# Side-chain swaps in a nanobody against a YlxP-like protein

The starting design is a 120-residue nanobody (VHH) modelled against a YlxP-like protein from Chloroflexota, where it lies across a helix and the neighbouring strand.

Target sequence: MFVATCVITLELEGVRSLKEKRSIVKSVITRLQREFNLSVAEVDRQDAWGTAVIGLAAVGNDKAHLHRLLEKSVAWVESQRPDAPIADYSIEFL

Starting nanobody: EVQLVESGGGLVQAGGSLRLSCAASGFKNRFDLRYWYRQAPGKEREWVAAIGFTGAASYADSVKGRFTISRDNSKNTVYLQMNSLKPEDTAVYYCNVLVLVRGTIFEDYWGQGTQVTVSS

Numbering runs sequentially along each chain, without an antibody scheme. On the target helix, Arg68 meets the binder's Tyr35, Tyr37, Asn96, Leu98 and Asp108, while Glu78 meets CDR1's Arg30 and Phe31 and CDR2's Phe53. CDR2 also covers target Tyr89 on the strand. In CDR3, Thr104 rests against target Glu35, Phe36 and Trp76, and Phe106 against Lys72 and Ala75.

All structures and outcomes here are computed, with each verdict coming from a predicted interface's score and none from an assay. Each trial alters the parent sequence, meaning the best design so far, and is compared with it.

## Trial 1: N96L and L100F

With N96L and L100F in CDR3, the design ranks lower than the parent sequence. Asn96 originally hydrogen-bonds to target Arg68, and Leu100 grazes target Ala75, Trp76 and Ser79. A leucine side chain cannot make that bond, but the variant has no reliable predicted placement, so neither swap can be singled out. Both are dropped.

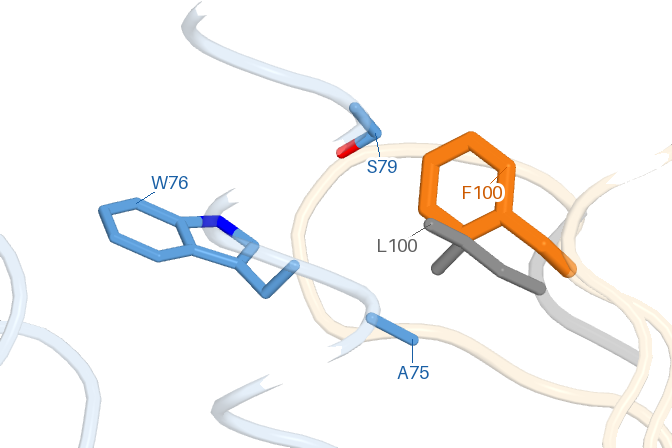
L100F beside target Ala75, Trp76 and Ser79, with the old side chain gray, the new one orange and target residues blue. In every panel, a dashed line is a polar contact in that particular model; the description keeps to bonds found in a majority of the models.

## Trial 2: S58N

The CDR2 swap S58N leaves the ranking about level. Like serine, asparagine touches and hydrogen-bonds to target His67, and its longer side chain also reaches the backbone of target Ile91. The added hydrogen bond brings no evident benefit, and Ser58 stays.

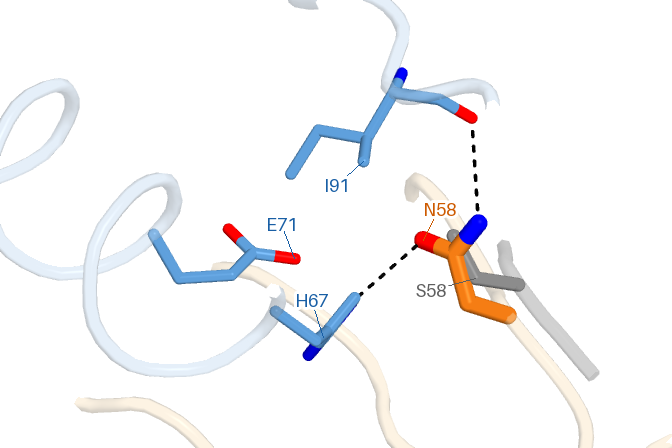
S58N with target His67, Glu71 and Ile91.

## Trial 3: F53Q and T104D

Pairing F53Q in CDR2 with T104D in CDR3 makes little difference in silico. Phe53 lies against target Val74, Ala75, Glu78 and Tyr89, whereas glutamine only brushes Tyr89. Asp104 keeps threonine's contact with target Phe36, loses the packing on Trp76 and puts a negative charge near Glu35. Binder Phe31 trades target Ser79 for Ala75. These mostly unfavorable-looking changes do not explain the tie, and the parent sequence stands.

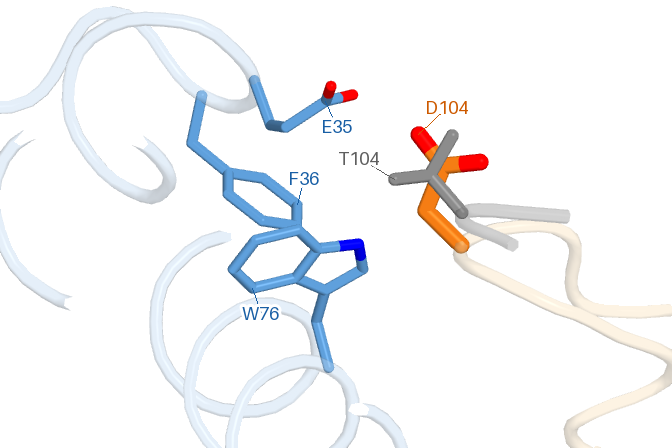
T104D near target Glu35, Phe36 and Trp76.

## Trial 4: S58A and L100V

S58A in CDR2 and L100V in CDR3 together give a poorer predicted binder. Alanine lacks the hydroxyl with which Ser58 can bond to target His67, and valine shortens a side chain already at the fringe of the interface. The modelled complex is too uncertain to show which matters, and neither is kept.

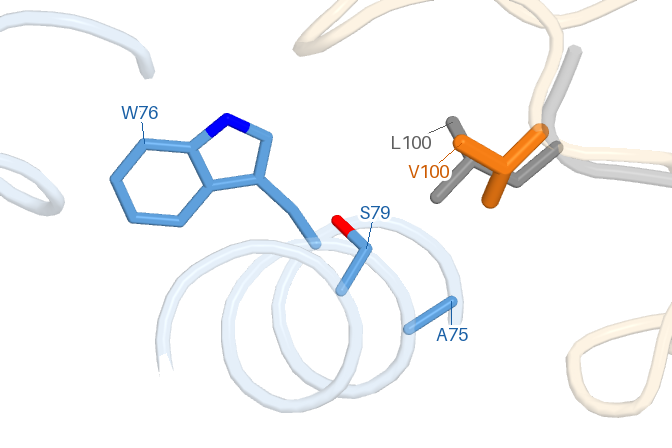
L100V alongside target Ala75, Trp76 and Ser79.

## Trial 5: G52T and T54G

Carrying G52T and T54G in CDR2, the nanobody outperforms the parent sequence in silico. Gly52 scarcely reaches target Glu71 and Tyr89, but Thr52 packs against Tyr89 and hydrogen-bonds to Glu78. Binder position 54 gives up its Tyr89 contact, and the backbones of Gly54 and Phe53 now bond to Glu78 too. A hydroxyl and backbone amides suit a carboxylate, which plausibly explains the gain, though the credit belongs to the pair.

The binder also shifts. Its Leu33 gains target Ala75, Tyr35 moves from target Arg68 to Glu71, Trp47 leaves target Ala64, and Phe53 leaves target Val74. Both swaps enter the parent sequence.

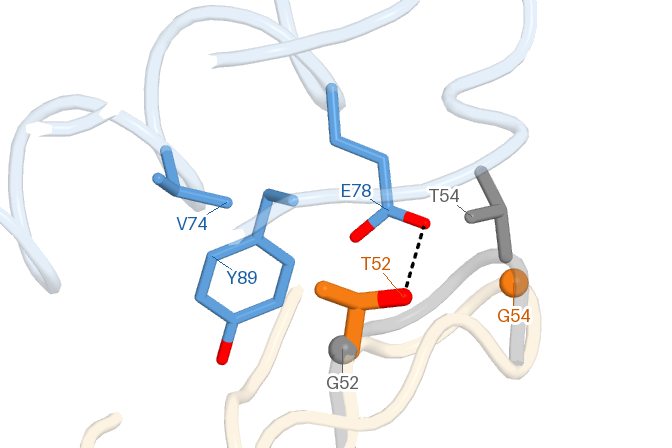
G52T and T54G with target Val74, Glu78 and Tyr89, the old binder laid onto the new pose.

## Trial 6: L98P and L100G

The CDR3 swaps L98P and L100G rank far lower and are discarded. In the parent sequence, Leu98 leans on target Lys72 and Leu100 skims Ser79. Proline removes a backbone hydrogen-bond donor and glycine adds flexibility, so the loop may lose its shape, but no dependable pose is available to confirm this.

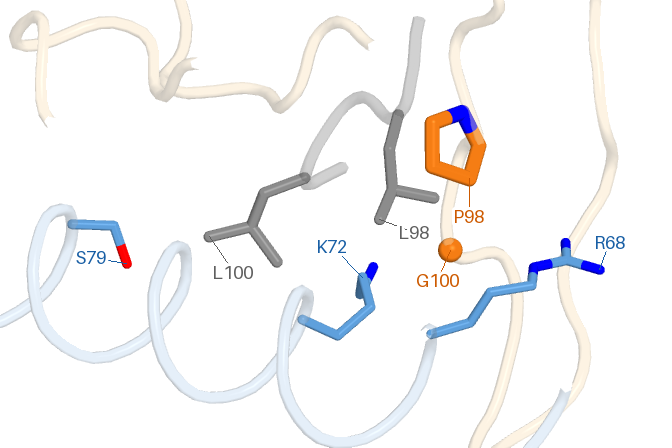
L98P and L100G near target Arg68, Lys72 and Ser79.

## Trial 7: S58N

Made alongside Thr52 and Gly54, S58N is about even with the parent sequence by the score. In this pose Ser58 sits against target Tyr89, and asparagine simply takes over that contact. Serine is retained.

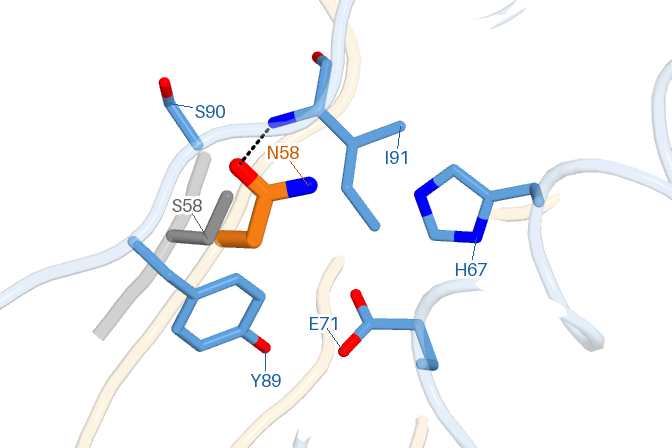
S58N among target His67, Glu71, Tyr89, Ser90 and Ile91.

## Trial 8: A56V and L98D

Combining A56V in CDR2 with L98D in CDR3 yields a far better predicted binder. Ala56 touches target Ile86, and the bulkier valine extends to Asp88 and Tyr89 as well. Asp98 preserves leucine's contact with target Lys72 while adding a salt bridge to Arg68. Elsewhere, binder Tyr35 regains Arg68 and Ser58 hydrogen-bonds to Tyr89.

An acid is a natural fit beside these basic residues, and valine covers more of the strand, but this trial cannot apportion the gain. Both swaps are carried forward.

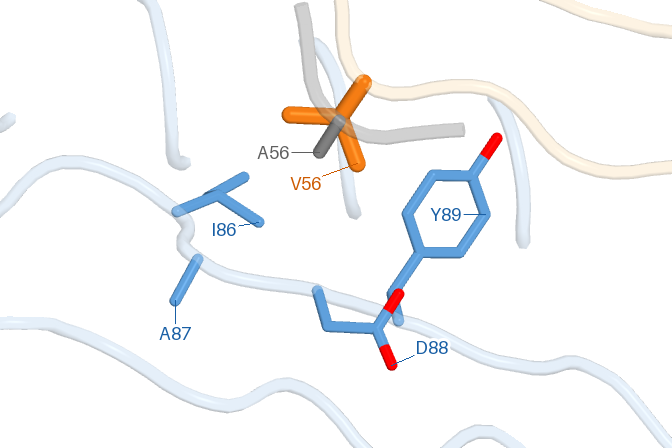
A56V beside target Ile86, Ala87, Asp88 and Tyr89.

## Trial 9: G103S

G103S, in CDR3, underperforms in silico. The glycine backbone hydrogen-bonds to target Trp76, whereas serine makes only glancing contact with Trp76 and Glu35. Glycine may permit a loop shape that is less comfortable with a side chain attached, and it remains in the parent sequence.

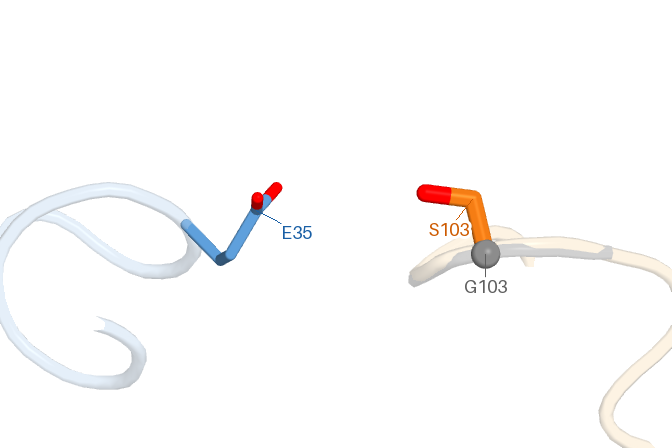
G103S with target Glu35.

## Trial 10: T104Y and F106G

With T104Y and F106G in CDR3, the design is far inferior by the score. Tyr104 holds target Phe36 and makes a backbone hydrogen bond to Lys72, but loses threonine's packing against Glu35 and Trp76. Gly106 hardly meets target Lys72, where phenylalanine covered both it and Ala75.

Binder Asp98 gains a salt bridge to Lys72 and Leu100 reaches Ala75, while Phe31 and Thr52 lose their packing on target Glu78 and Tyr89, respectively. Stripping a ring from the helix surface is a plausible cost, although either swap could be responsible. Neither is adopted.

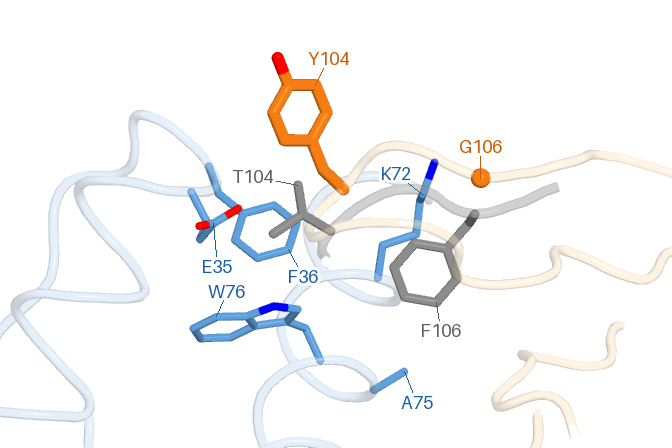
T104Y and F106G with target Glu35, Phe36, Lys72, Ala75 and Trp76.

## Trial 11: F53Y and V56A

The CDR2 pair F53Y and V56A ranks lower. Tyr53 preserves the backbone bond to target Glu78. Alanine at binder position 56 still touches target Ile86 and Tyr89 but falls short of Asp88. That lost packing may matter, but its effect cannot be separated from the tyrosine's here. The parent sequence is unchanged.

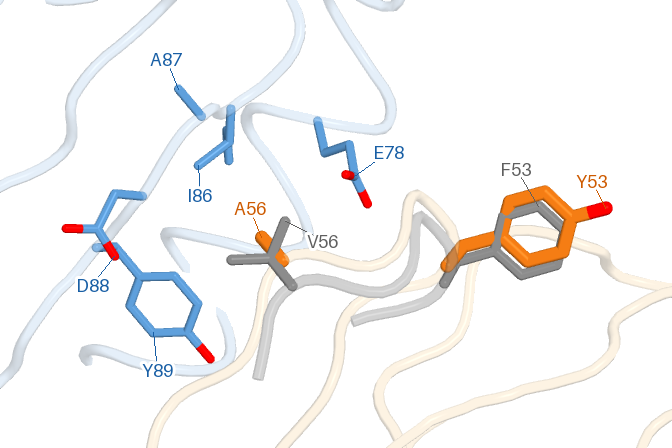
V56A and F53Y near target Glu78, Ile86, Ala87, Asp88 and Tyr89.

## Trial 12: F53Y

On its own, F53Y makes a poorer predicted binder and is set aside. The backbone bond to target Glu78 survives, but neighbouring binder Thr52 no longer rests on target Tyr89, perhaps reflecting a small loop adjustment. The previous trial's decline therefore need not come from V56A.

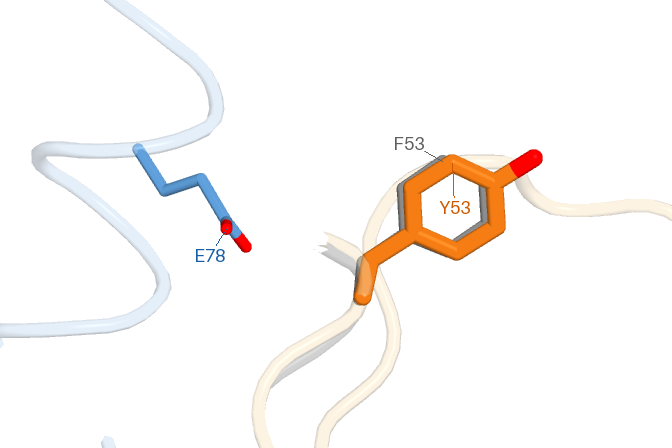
F53Y beside target Glu78.

## Trial 13: D98W

The CDR3 swap D98W underperforms by a wide margin in silico. Tryptophan spreads over target Arg68, Glu71 and Lys72, but the salt bridge to Arg68 disappears. That arginine also loses its packing with binder Tyr35 and its hydrogen bond to Asn96. This single swap suggests that a compact acid is worth more here than broad contact, with bulk possibly disturbing the neighbours as well. Asp98 stays.

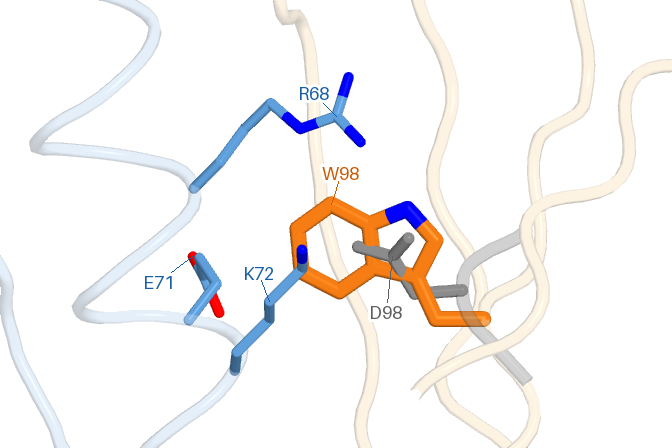
D98W with target Arg68, Glu71 and Lys72.

## Trial 14: R34M

R34M, in CDR1, is superior by the score and joins the parent sequence. Neither arginine nor methionine makes lasting contact with the target, so the effect appears indirect. Adjacent binder Tyr35 gains a hydrogen bond to target Arg68, Arg30 settles against target Ser79, and Leu100 against target Trp76. Binder Phe31 releases target Glu78 and Ser79. Methionine may help position its neighbours, though the contacts do not show how.

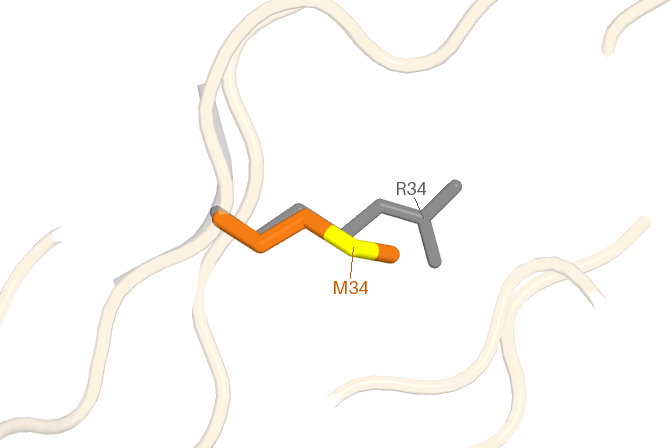
R34M, with no target residue close enough to be drawn.

## Trial 15: T52R

With T52R in CDR2, the design ranks far lower. Arginine forms a salt bridge with target Glu71, hydrogen-bonds to its backbone and to Tyr89, and lies along Val74, Ala75 and Tyr89. However, threonine's bond to target Glu78 is gone, binder Tyr35 loses its bond to target Arg68, and Val56 comes off target Ile86. The long side chain seems to displace interactions more valuable than those it adds, and Thr52 is kept.

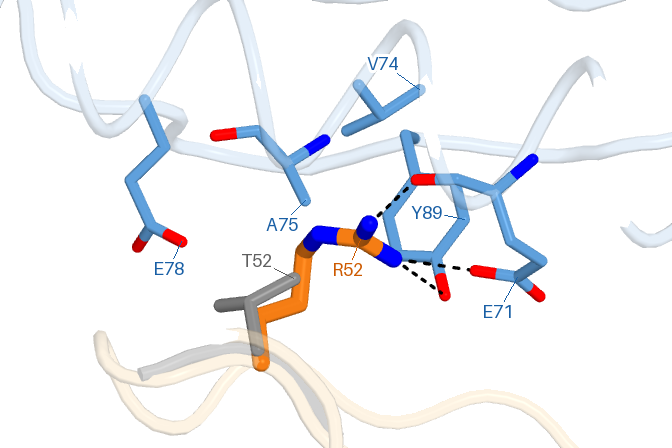
T52R among target Glu71, Val74, Ala75, Glu78 and Tyr89.

## Trial 16: D32N and G103S

D32N in CDR1 plus G103S in CDR3 is inferior by the score. Asp32 lightly touches target Ala75 and Ser79, while asparagine finds no consistent partner. Ser103 keeps the backbone bond to target Trp76 this time, so losing that bond cannot explain both serine results. Binder Arg30 and Phe106 lose their packing on target Ser79 and Trp76, respectively, and Tyr35 its bond to target Arg68. The share due to D32N is unclear, and both swaps are dropped.

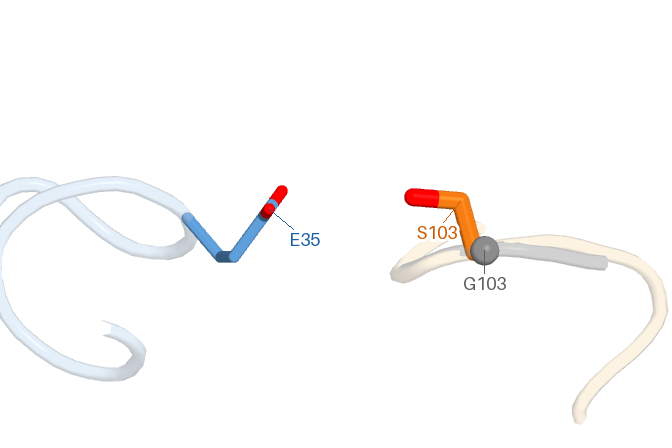
G103S near target Glu35.

## Trial 17: S58N

In the parent sequence that now includes Met34, Val56 and Asp98, S58N ranks about the same. Ser58 hydrogen-bonds to target Glu71 and Tyr89, and asparagine keeps the Glu71 bond while merely packing against Tyr89. Either small polar residue seems acceptable, and serine remains.

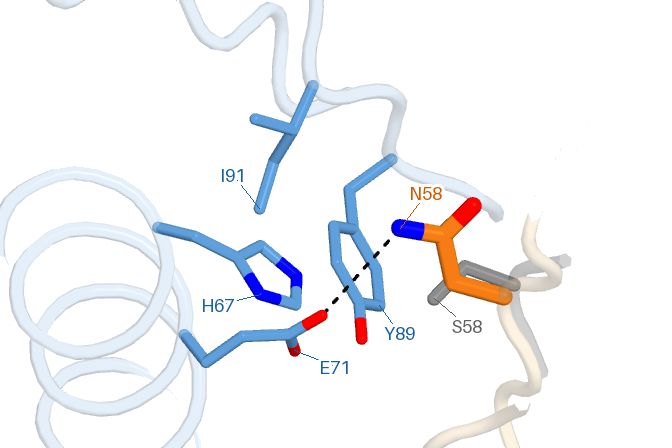
S58N with target His67, Glu71, Tyr89 and Ile91.

## Trial 18: F53Y

Repeated with Met34 present, F53Y performs on a par with the parent sequence in silico. Both residues bond to target Glu78 through the backbone, which needs no ring hydroxyl. Tyrosine's earlier penalty may depend on the surrounding sequence, but it offers no gain in either setting, and Phe53 stays.

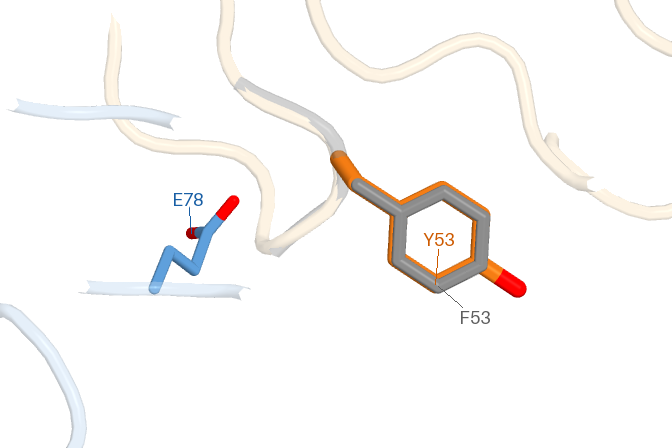
F53Y alongside target Glu78.

## The design with R34M, G52T, T54G, A56V and L98D

The best design overall is the parent sequence established in trial 14. It is a far better predicted binder than the starting nanobody, and its interface is modelled with confidence.

Final nanobody: EVQLVESGGGLVQAGGSLRLSCAASGFKNRFDLMYWYRQAPGKEREWVAAITFGGVASYADSVKGRFTISRDNSKNTVYLQMNSLKPEDTAVYYCNVDVLVRGTIFEDYWGQGTQVTVSS

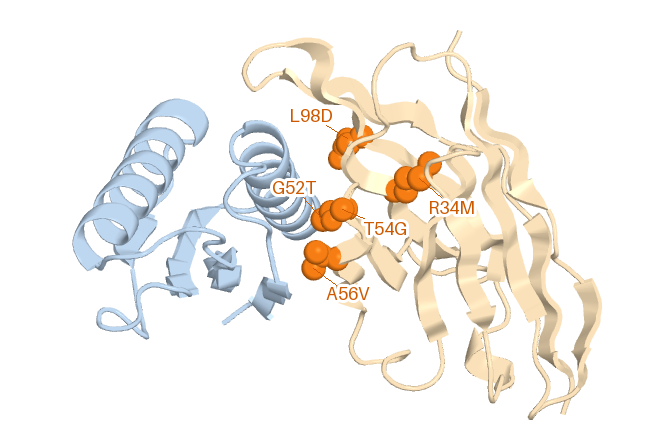
The whole final complex, with the target pale blue, the binder pale orange and side chains that differ from the start as orange spheres.

## What the predictions favor on this target

The predictions favor polar partners for target Arg68 and Glu78. Arg68 is best served by a compact acid at binder position 98, next to target Lys72, supported by hydrogen bonds from Tyr35, Tyr37 and Asn96. Glu78 suits the small hydroxyl side chain of binder Thr52, together with the backbone of Phe53 and Gly54.

Packing surrounds these sites. Binder Leu33 and the aromatic Phe106 cover the helix around target Ala75, while Leu100, Gly103 and Thr104 gather at target Trp76. Binder Val56 rests on target Ile86 and Tyr89, although its separate benefit is unproven. Binder position 58 accepts serine or asparagine, and position 34 favors methionine over arginine without steadily touching the target.

The results argue against tryptophan at binder position 98, arginine at 52 and serine at 103, and show no advantage for tyrosine at 53. Replacing Asn96, Leu100 or Phe106, or putting proline at 98, also looks risky, though that evidence comes only from paired swaps. Above all, the predictions disfavor large side chains that add contact at the expense of the polar bonds around target Arg68 and Glu78.